# Substitutions in a nanobody directed against a Nitrosomonas integrase DNA-binding domain-containing protein

Target sequence: MLTDTAIRNAKPKDKPYKMADSGGLYLLVKSAGKYWRMHYRYADKRKTLAIGVYPTVNLLSARKKRDEARDLLIKEIDPVLVKAISKQVKKYAHENTFQTIALEWHAKQSATWAESTSLAPI

Starting nanobody (VHH): EVQLVESGGGVVQPGRSLRLSCAASGFSISKYEMHWVRQAPGKGLEWIGNIFSDGNLRYNPSLKSLVTISRDDSTNTLYLQMNSLRAEDTAIYYCAKSDRPPSEDPDVEEEYYWGKGTLVTVSS

The two are predicted to dock like this:
């Protein structure tokens, strides 16, 4: 298992290298920085989840994110897909403020939809 | 260039069925993990299910009884069959492609390509 001292003192080598913790969590040490990743298996395939960058994500936080991902795996949900969905939701929400308003405006203006079905319940 | 074009959306009455298509170009869908995802008005994206390169399927448990995913390798097209549609199924439906075939290095995290979506409106 890793310690804060080992992580802080880890230095780049000629090639990138991994420092293993537990539960598939490891620190990838590169000249560009130190990156938290997790190896896991999903549907009989080996996959990798990017968790964050040290020191912004410290050891305790990396372990918490690992445990959250492990909980998803127990539920047979792919953590990488959950991350990708969350990222797309943030992008869609930002780009979609005007689009959301436009869709709601169109729904209210649509005489075909509003007039024929929802406004005259039996 | 990777492109995903969803189609088959429209206005449909409750209780009816609808089949959506996702035409893929720039890659073979048989070599990648392919997904269906939807977003209802004012809500986040919801995962529907996926087909693996080997043809195995997984579904969101809450939608499993309502949907069927299939693909046609000869037309490079992914399908979503939806049955017994309800008002809460009103959403924009997207297909998504994993960036990696199964034989690639698992040490690289998967990323996804998304289509523009097709709107399904279920209205009584």
């Amino acid at each position: 298992m890793l310690t804060d001292t080992a992580i802080r003192n880890a230095k780049p080598k000629d090639k990138p290298y991994k420092m293993a913790d537990s539960g598939g969590l490891y620190l990838l040490v590169k000249s560009a920085g130190k990156y938290w990743r997790m190896h896991y298996r999903y549907a009989d395939k080996r996959k990798t989840l990017a968790i964050g960058v040290y020191p912004t994500v410290n050891l305790l936080s990396a372990r918490k994110k690992r445990d959250e991902a492990r909980d998803l795996l127990i539920k047979e949900i792919d953590p990488v897909l959950v991350k990708a969905i969350s990222k797309q939701v943030k992008k869609y929400a930002h780009e979609n403020t005007f689009q959301t308003i436009a869709l709601e405006w169109h729904a209210k203006q649509s005489a075909t939809w509003a007039e024929s079905t929802s406004l005259a319940p039996i | 260039e990777v492109q995903l074009v969803e189609s088959g959306g429209g206005v449909v009455q409750p209780g009816r069925s609808l089949r959506l298509s996702c035409a893929a170009s720039g890659f073979s869908i048989s070599k990648y993990e392919m997904h269906w995802v939807r977003q209802a008005p004012g809500k986040g994206l919801e995962w529907i299910g996926n087909i693996f390169s080997d043809g195995n399927l997984r579904y969101n448990p809450s939608l499993k009884s309502l949907v069927t995913i299939s693909r046609d390798d000869s037309t490079n097209t992914l399908y979503l069959q939806m049955n017994s549609l309800r008002a809460e199924d009103t959403a924009i439906y997207y297909c998504a492609k994993s960036d990696r075939p199964p034989s690639e290095d698992p040490d690289v995290e998967e990323e996804y390509y998304w289509g523009k979506g097709t709107l399904v409106t279920v209205s009584s």

The site on the target, an integrase DNA-binding domain-containing protein from Nitrosomonas, had two parts. Strands carrying the basic residues K18, K45, R46 and K47 faced the nanobody's complementarity-determining regions (CDRs), while a helical surface including V80, L81, A84 and I85 met both CDR and framework residues. Numbering is sequential along each chain. All structures and outcomes described here were computed from predicted interfaces rather than measured. Each mutant was compared with the incumbent, the best design up to that point.

## 1. E109Q

In CDR3, E109 lay against target L49, A50, V80 and K83, hydrogen-bonding to the A50 backbone and forming a salt bridge with K83. Glutamine ranked about the same, and the starting design was retained. Q109 could not be placed reliably, so the contacts did not explain this tolerance.

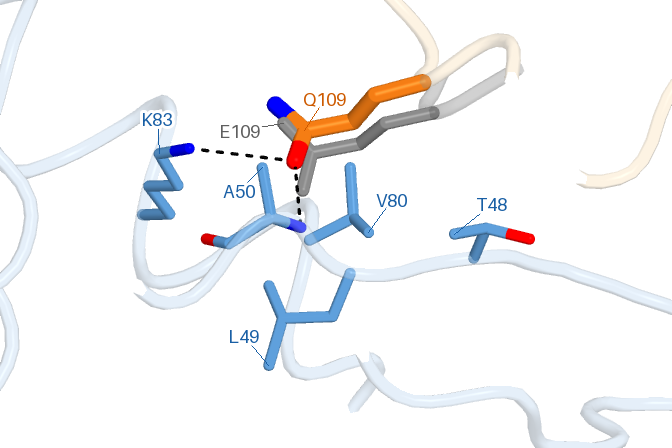
E109Q beside target L49, A50, V80 and K83, with the old side chain gray, the new one orange and target residues blue. Only one of the repeated predictions is pictured each time, with dashes for its possible hydrogen bonds; some don't hold up in repeat predictions, and the text doesn't count them.

## 2. E110Y

The neighbouring E110 only grazed target K47 and V80. The tyrosine mutant ranked far better and became the incumbent. Y110 rested against K47, and the nanobody shifted, bringing its F52 and P102 onto target K45 and its Y94 onto target Y92. The ring probably suited the hydrocarbon stem of K47, although the repositioning may also have contributed.

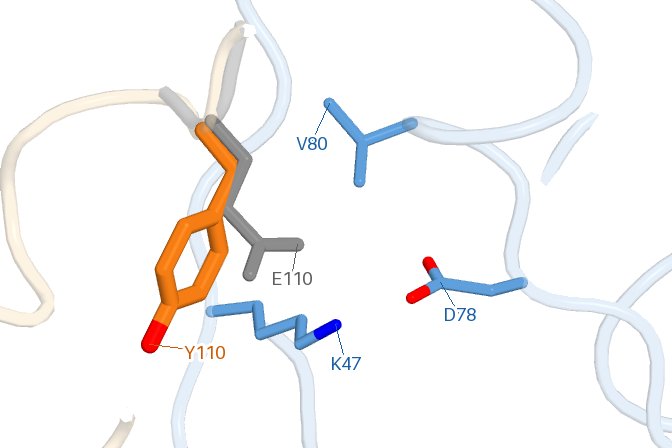
E110Y with target K47, D78 and V80.

## 3. H35W and D107H

H35 in CDR1 touched target L81, and D107 in CDR3 formed a salt bridge with target K18. Together, the substitutions were predicted to impair binding and were dropped. W35 reached both L81 and A84, while H107 met target H39 and made a backbone hydrogen bond with T48. The binder moved, and some contacts changed elsewhere. Either the lost charge pair or the bulk of tryptophan could have been responsible.

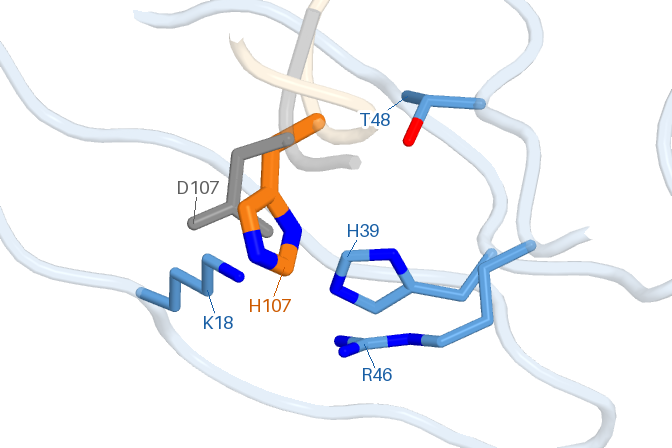
D107H with target K18, H39, R46 and T48.

## 4. F52A

The ring of F52 in CDR2 lay across target Y42, A43 and K45. Alanine gave a far poorer predicted binder, so phenylalanine stayed. The placement of A52 was uncertain, but a methyl group presumably could not cover the surface that the ring had occupied.

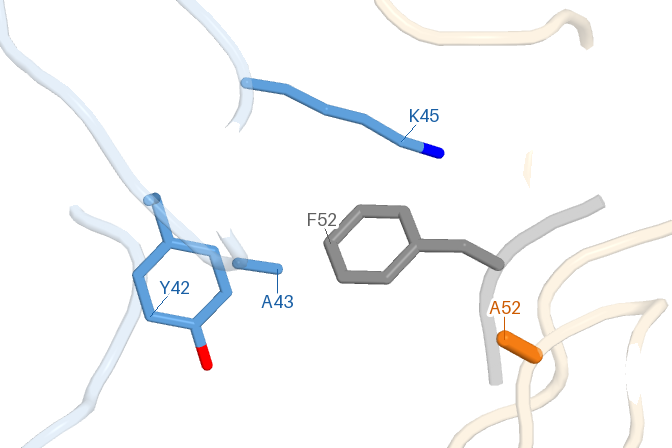
F52A with target Y42, A43 and K45.

## 5. P106I

P106 in CDR3 leaned on target R46 and made a backbone hydrogen bond with T48. Isoleucine was predicted to be tolerated, without displacing the incumbent. Both interactions persisted, suggesting that neither required the proline ring. Elsewhere, binder D107 gained a hydrogen bond to target H39, while binder P102 left target K45.

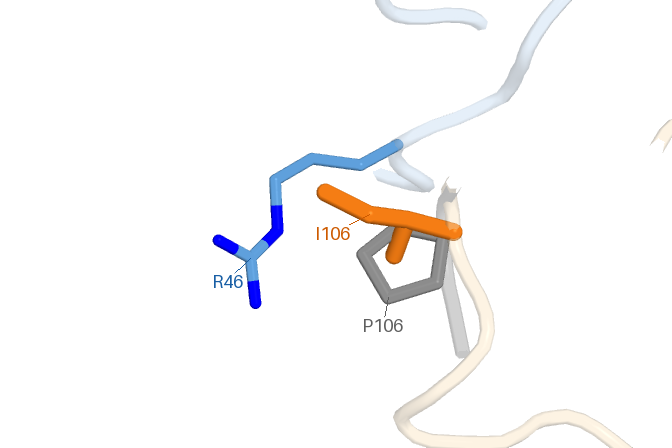
P106I beside target R46.

## 6. D107E and Y112F

Within CDR3, D107 paired with target K18, and Y112 covered target L81 and A84. This mutant ranked worse and was set aside. In an altered pose, E107 kept the salt bridge and added hydrogen bonds with target Y26, H39 and R37, while F112 extended its contacts to V80. These gains did not explain the result, and showed that a richer set of contacts need not rank better.

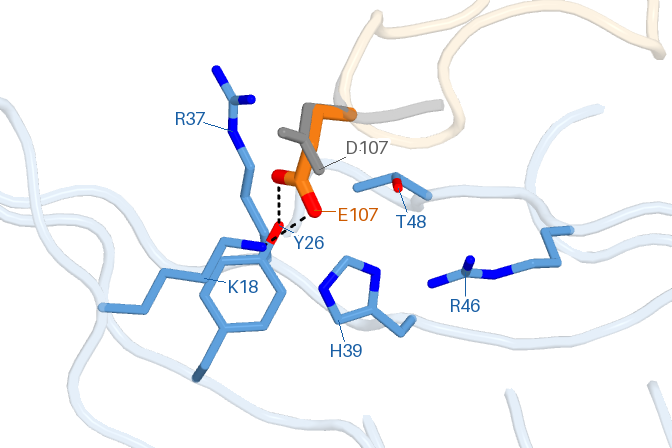
D107E with target K18, Y26, R37 and H39.

## 7. R58K and P102E

In the incumbent, R58 of CDR2 touched target A43, and P102 of CDR3 touched target K45. The pair was predicted to stabilize the complex, and both substitutions were carried forward. K58 contacted Y42 and A43 and formed a salt bridge with target E76, while E102 added a salt bridge to its contact with K45. Charge complementarity was the likely benefit, although this mutant did not separate the two contributions.

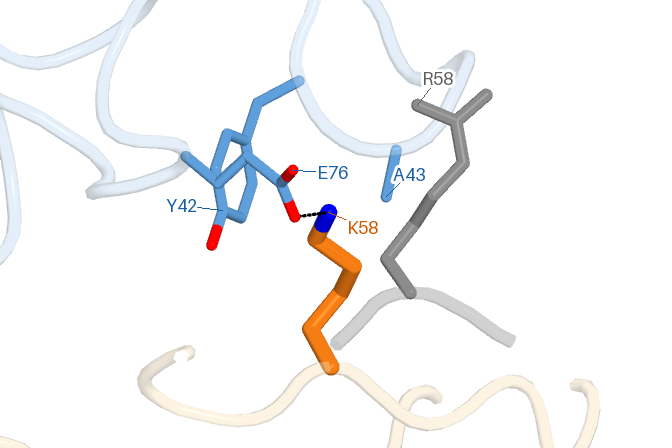
R58K with target Y42, A43 and E76.

## 8. P106Q

Binder P106 still contacted target R46 and made its backbone hydrogen bond with T48. With glutamine the ranking hardly changed, and proline was retained. Q106 preserved both interactions, although binder D107 lost its salt bridge to K18. Since a backbone bond requires no particular side chain, this may explain why both polar and nonpolar replacements were accommodated.

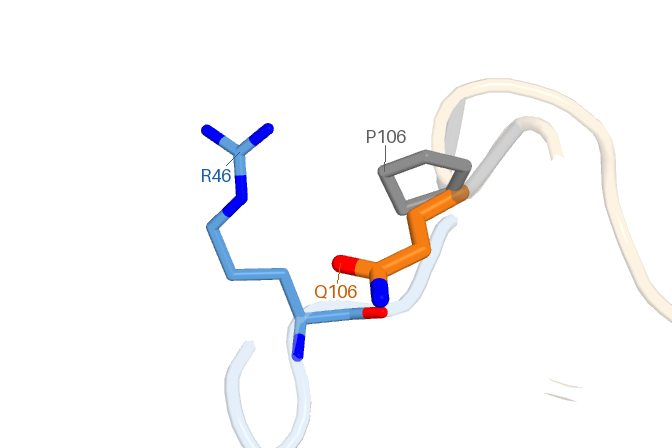
P106Q beside target R46.

## 9. P106T and Y110W

Binder P106 engaged target R46 and T48, while Y110 rested on target K47. The combination was predicted to be severely damaging and was not kept. T106 retained the backbone bond but lost R46, and W110 still touched K47. The short, branched threonine may have fitted poorly, or tryptophan may have been too large for its position.

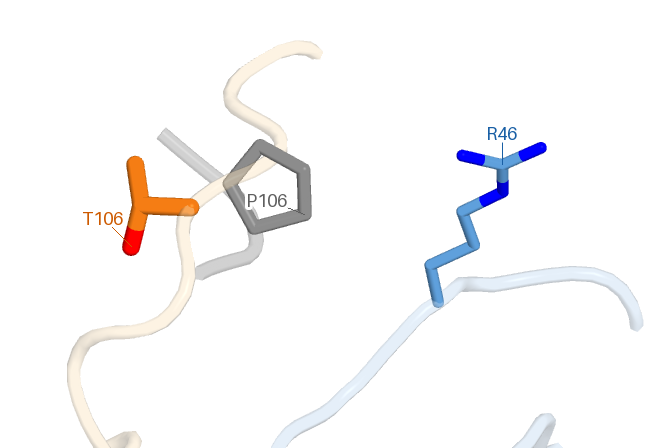
P106T beside target R46.

## 10. E102I

Binder E102 lay alongside target K45 and paired with its charge. Isoleucine was predicted to destabilize the complex, leaving the incumbent in place. I102 maintained the contact but could not form the salt bridge, which suggested that the negative charge was useful here.

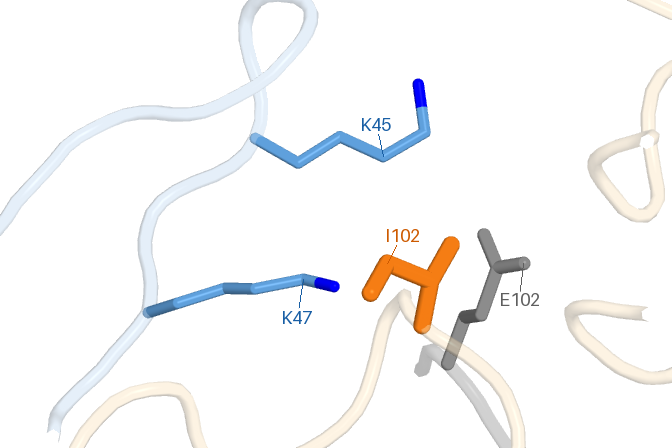
E102I with target K45 and K47.

## 11. E102T and D107Y

The CDR3 acids E102 and D107 formed salt bridges with target K45 and K18, respectively. The double mutant ranked far worse and was discarded. T102 had no consistent partner, and Y107 turned to target L28, with a backbone hydrogen bond to R37. As the nanobody moved, its P61 met target E76 and its P106 left R46. Removing two acids from a basic surface was a plausible cause.

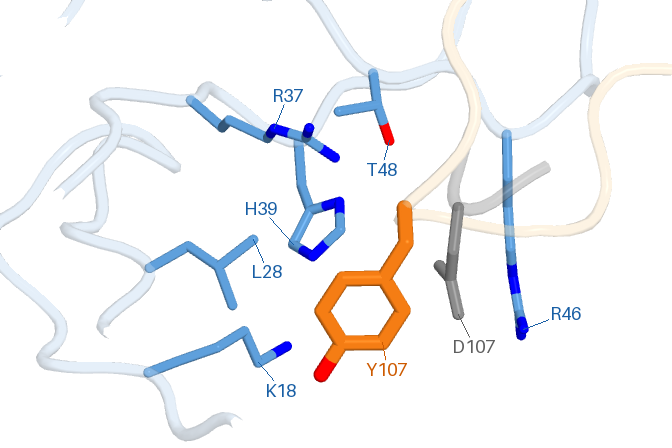
D107Y with target K18, L28, R37 and H39.

## 12. Y110L

The ring of binder Y110 sat against target K47. Leucine was predicted to improve binding, and this mutant became the incumbent. L110 held the same contact, while binder P106 gained a backbone-to-backbone hydrogen bond with target T48 and framework W114 reached target A84. A smaller hydrophobic side chain may have covered the lysine stem while letting CDR3 settle closer to the strand.

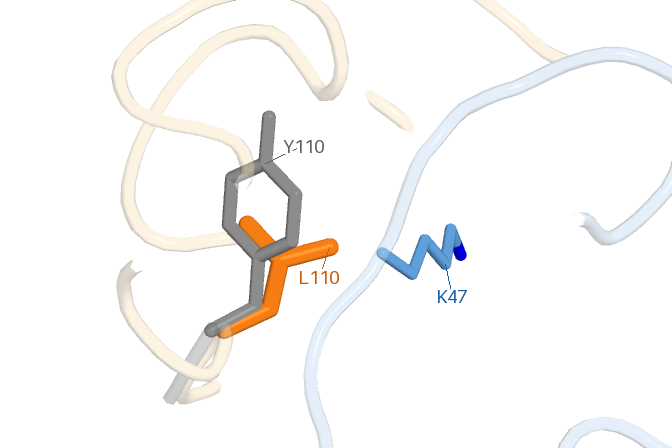
Y110L beside target K47.

## 13. K58R and D107P

Binder K58 touched target Y42 and paired with E76, while D107 paired with target K18. A much poorer predicted binder resulted, and neither substitution was retained. R58 contacted Y42 and A43 without the salt bridge, and P107 merely brushed target R37. The rearranged complex also lost the new T48 backbone bond and the contact between binder L110 and K47. Lost charge pairs, a loop constrained by proline, or both could account for this.

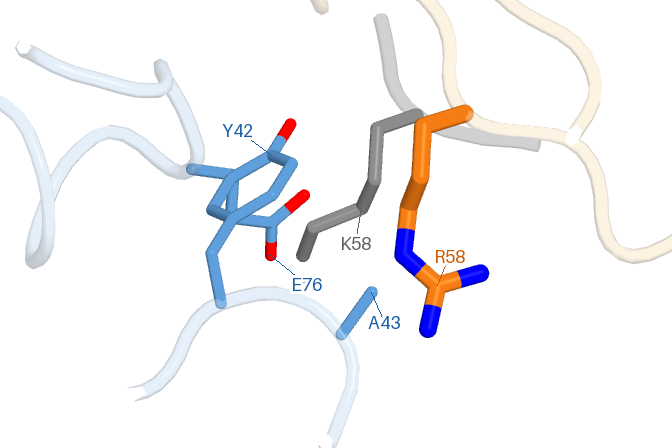
K58R with target Y42, A43 and E76.

## 14. E33D and N56L

E33 in CDR1 formed a salt bridge with target K47, close to the like-charged target D78, and N56 in CDR2 skimmed target A43. The substitutions were predicted to impair binding and were rejected. D33 scarcely reached K47, L56 remained peripheral, and binder L110 lost its hold on K47. Aspartate was possibly too short, although an effect of L56 could not be excluded.

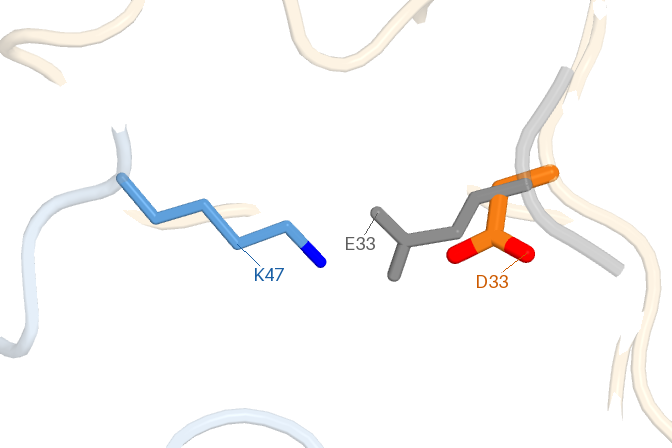
E33D beside target K47.

## 15. E111K and Y112F

In CDR3, E111 had only marginal contact with target K87, while Y112 lay on target L81 and A84. The mutant ranked worse, so the incumbent stood. K111 remained at the edge of K87 and F112 added V80, but the binder shifted and its G115 lost a backbone hydrogen bond with target Y92. Repulsion between the lysines or removal of the tyrosine hydroxyl may have contributed.

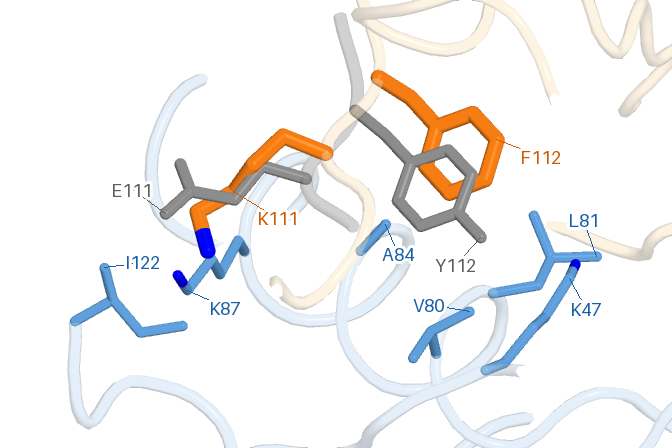
E111K and Y112F with target V80, L81, A84 and K87.

## The best design and the preferences of the site

Mutant 12 was the best overall. It carried R58K, P102E and E110L, had a confidently predicted interface and ranked far better than the start.

Final sequence: EVQLVESGGGVVQPGRSLRLSCAASGFSISKYEMHWVRQAPGKGLEWIGNIFSDGNLKYNPSLKSLVTISRDDSTNTLYLQMNSLRAEDTAIYYCAKSDRPESEDPDVELEYYWGKGTLVTVSS

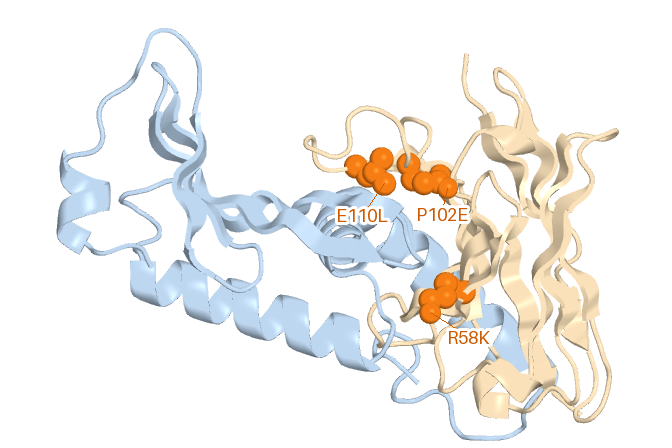
The whole final complex, with the target pale blue, the binder pale orange and side chains that differ from the start as orange spheres.

The predictions favored a binder that matched the target's charges: glutamate at 33 for K47, aspartate at 107 for K18, lysine at 58 for E76 and glutamate at 102 beside K45. Only position 102 was varied alone, and in the final model the salt bridge to K45 came from binder D54, with E102 simply in contact.

They also favored fitted nonpolar contacts, with phenylalanine at 52 over target Y42, A43 and K45, and leucine at 110 against K47, ahead of tyrosine and well ahead of glutamate. The helical surface was covered by binder H35, L45, W47, Y94, Y112 and W114, none of which was tested singly. Position 106 bonded through the backbone and accepted isoleucine or glutamine, and 109 tolerated glutamine.

The clearest changes to avoid, according to the predictions, were truncating F52 and removing the charge at 102. With less certainty, since they occurred only in pairs, the same applied to replacing D107, shortening E33, removing the Y112 hydroxyl and placing tryptophan at 35 or 110.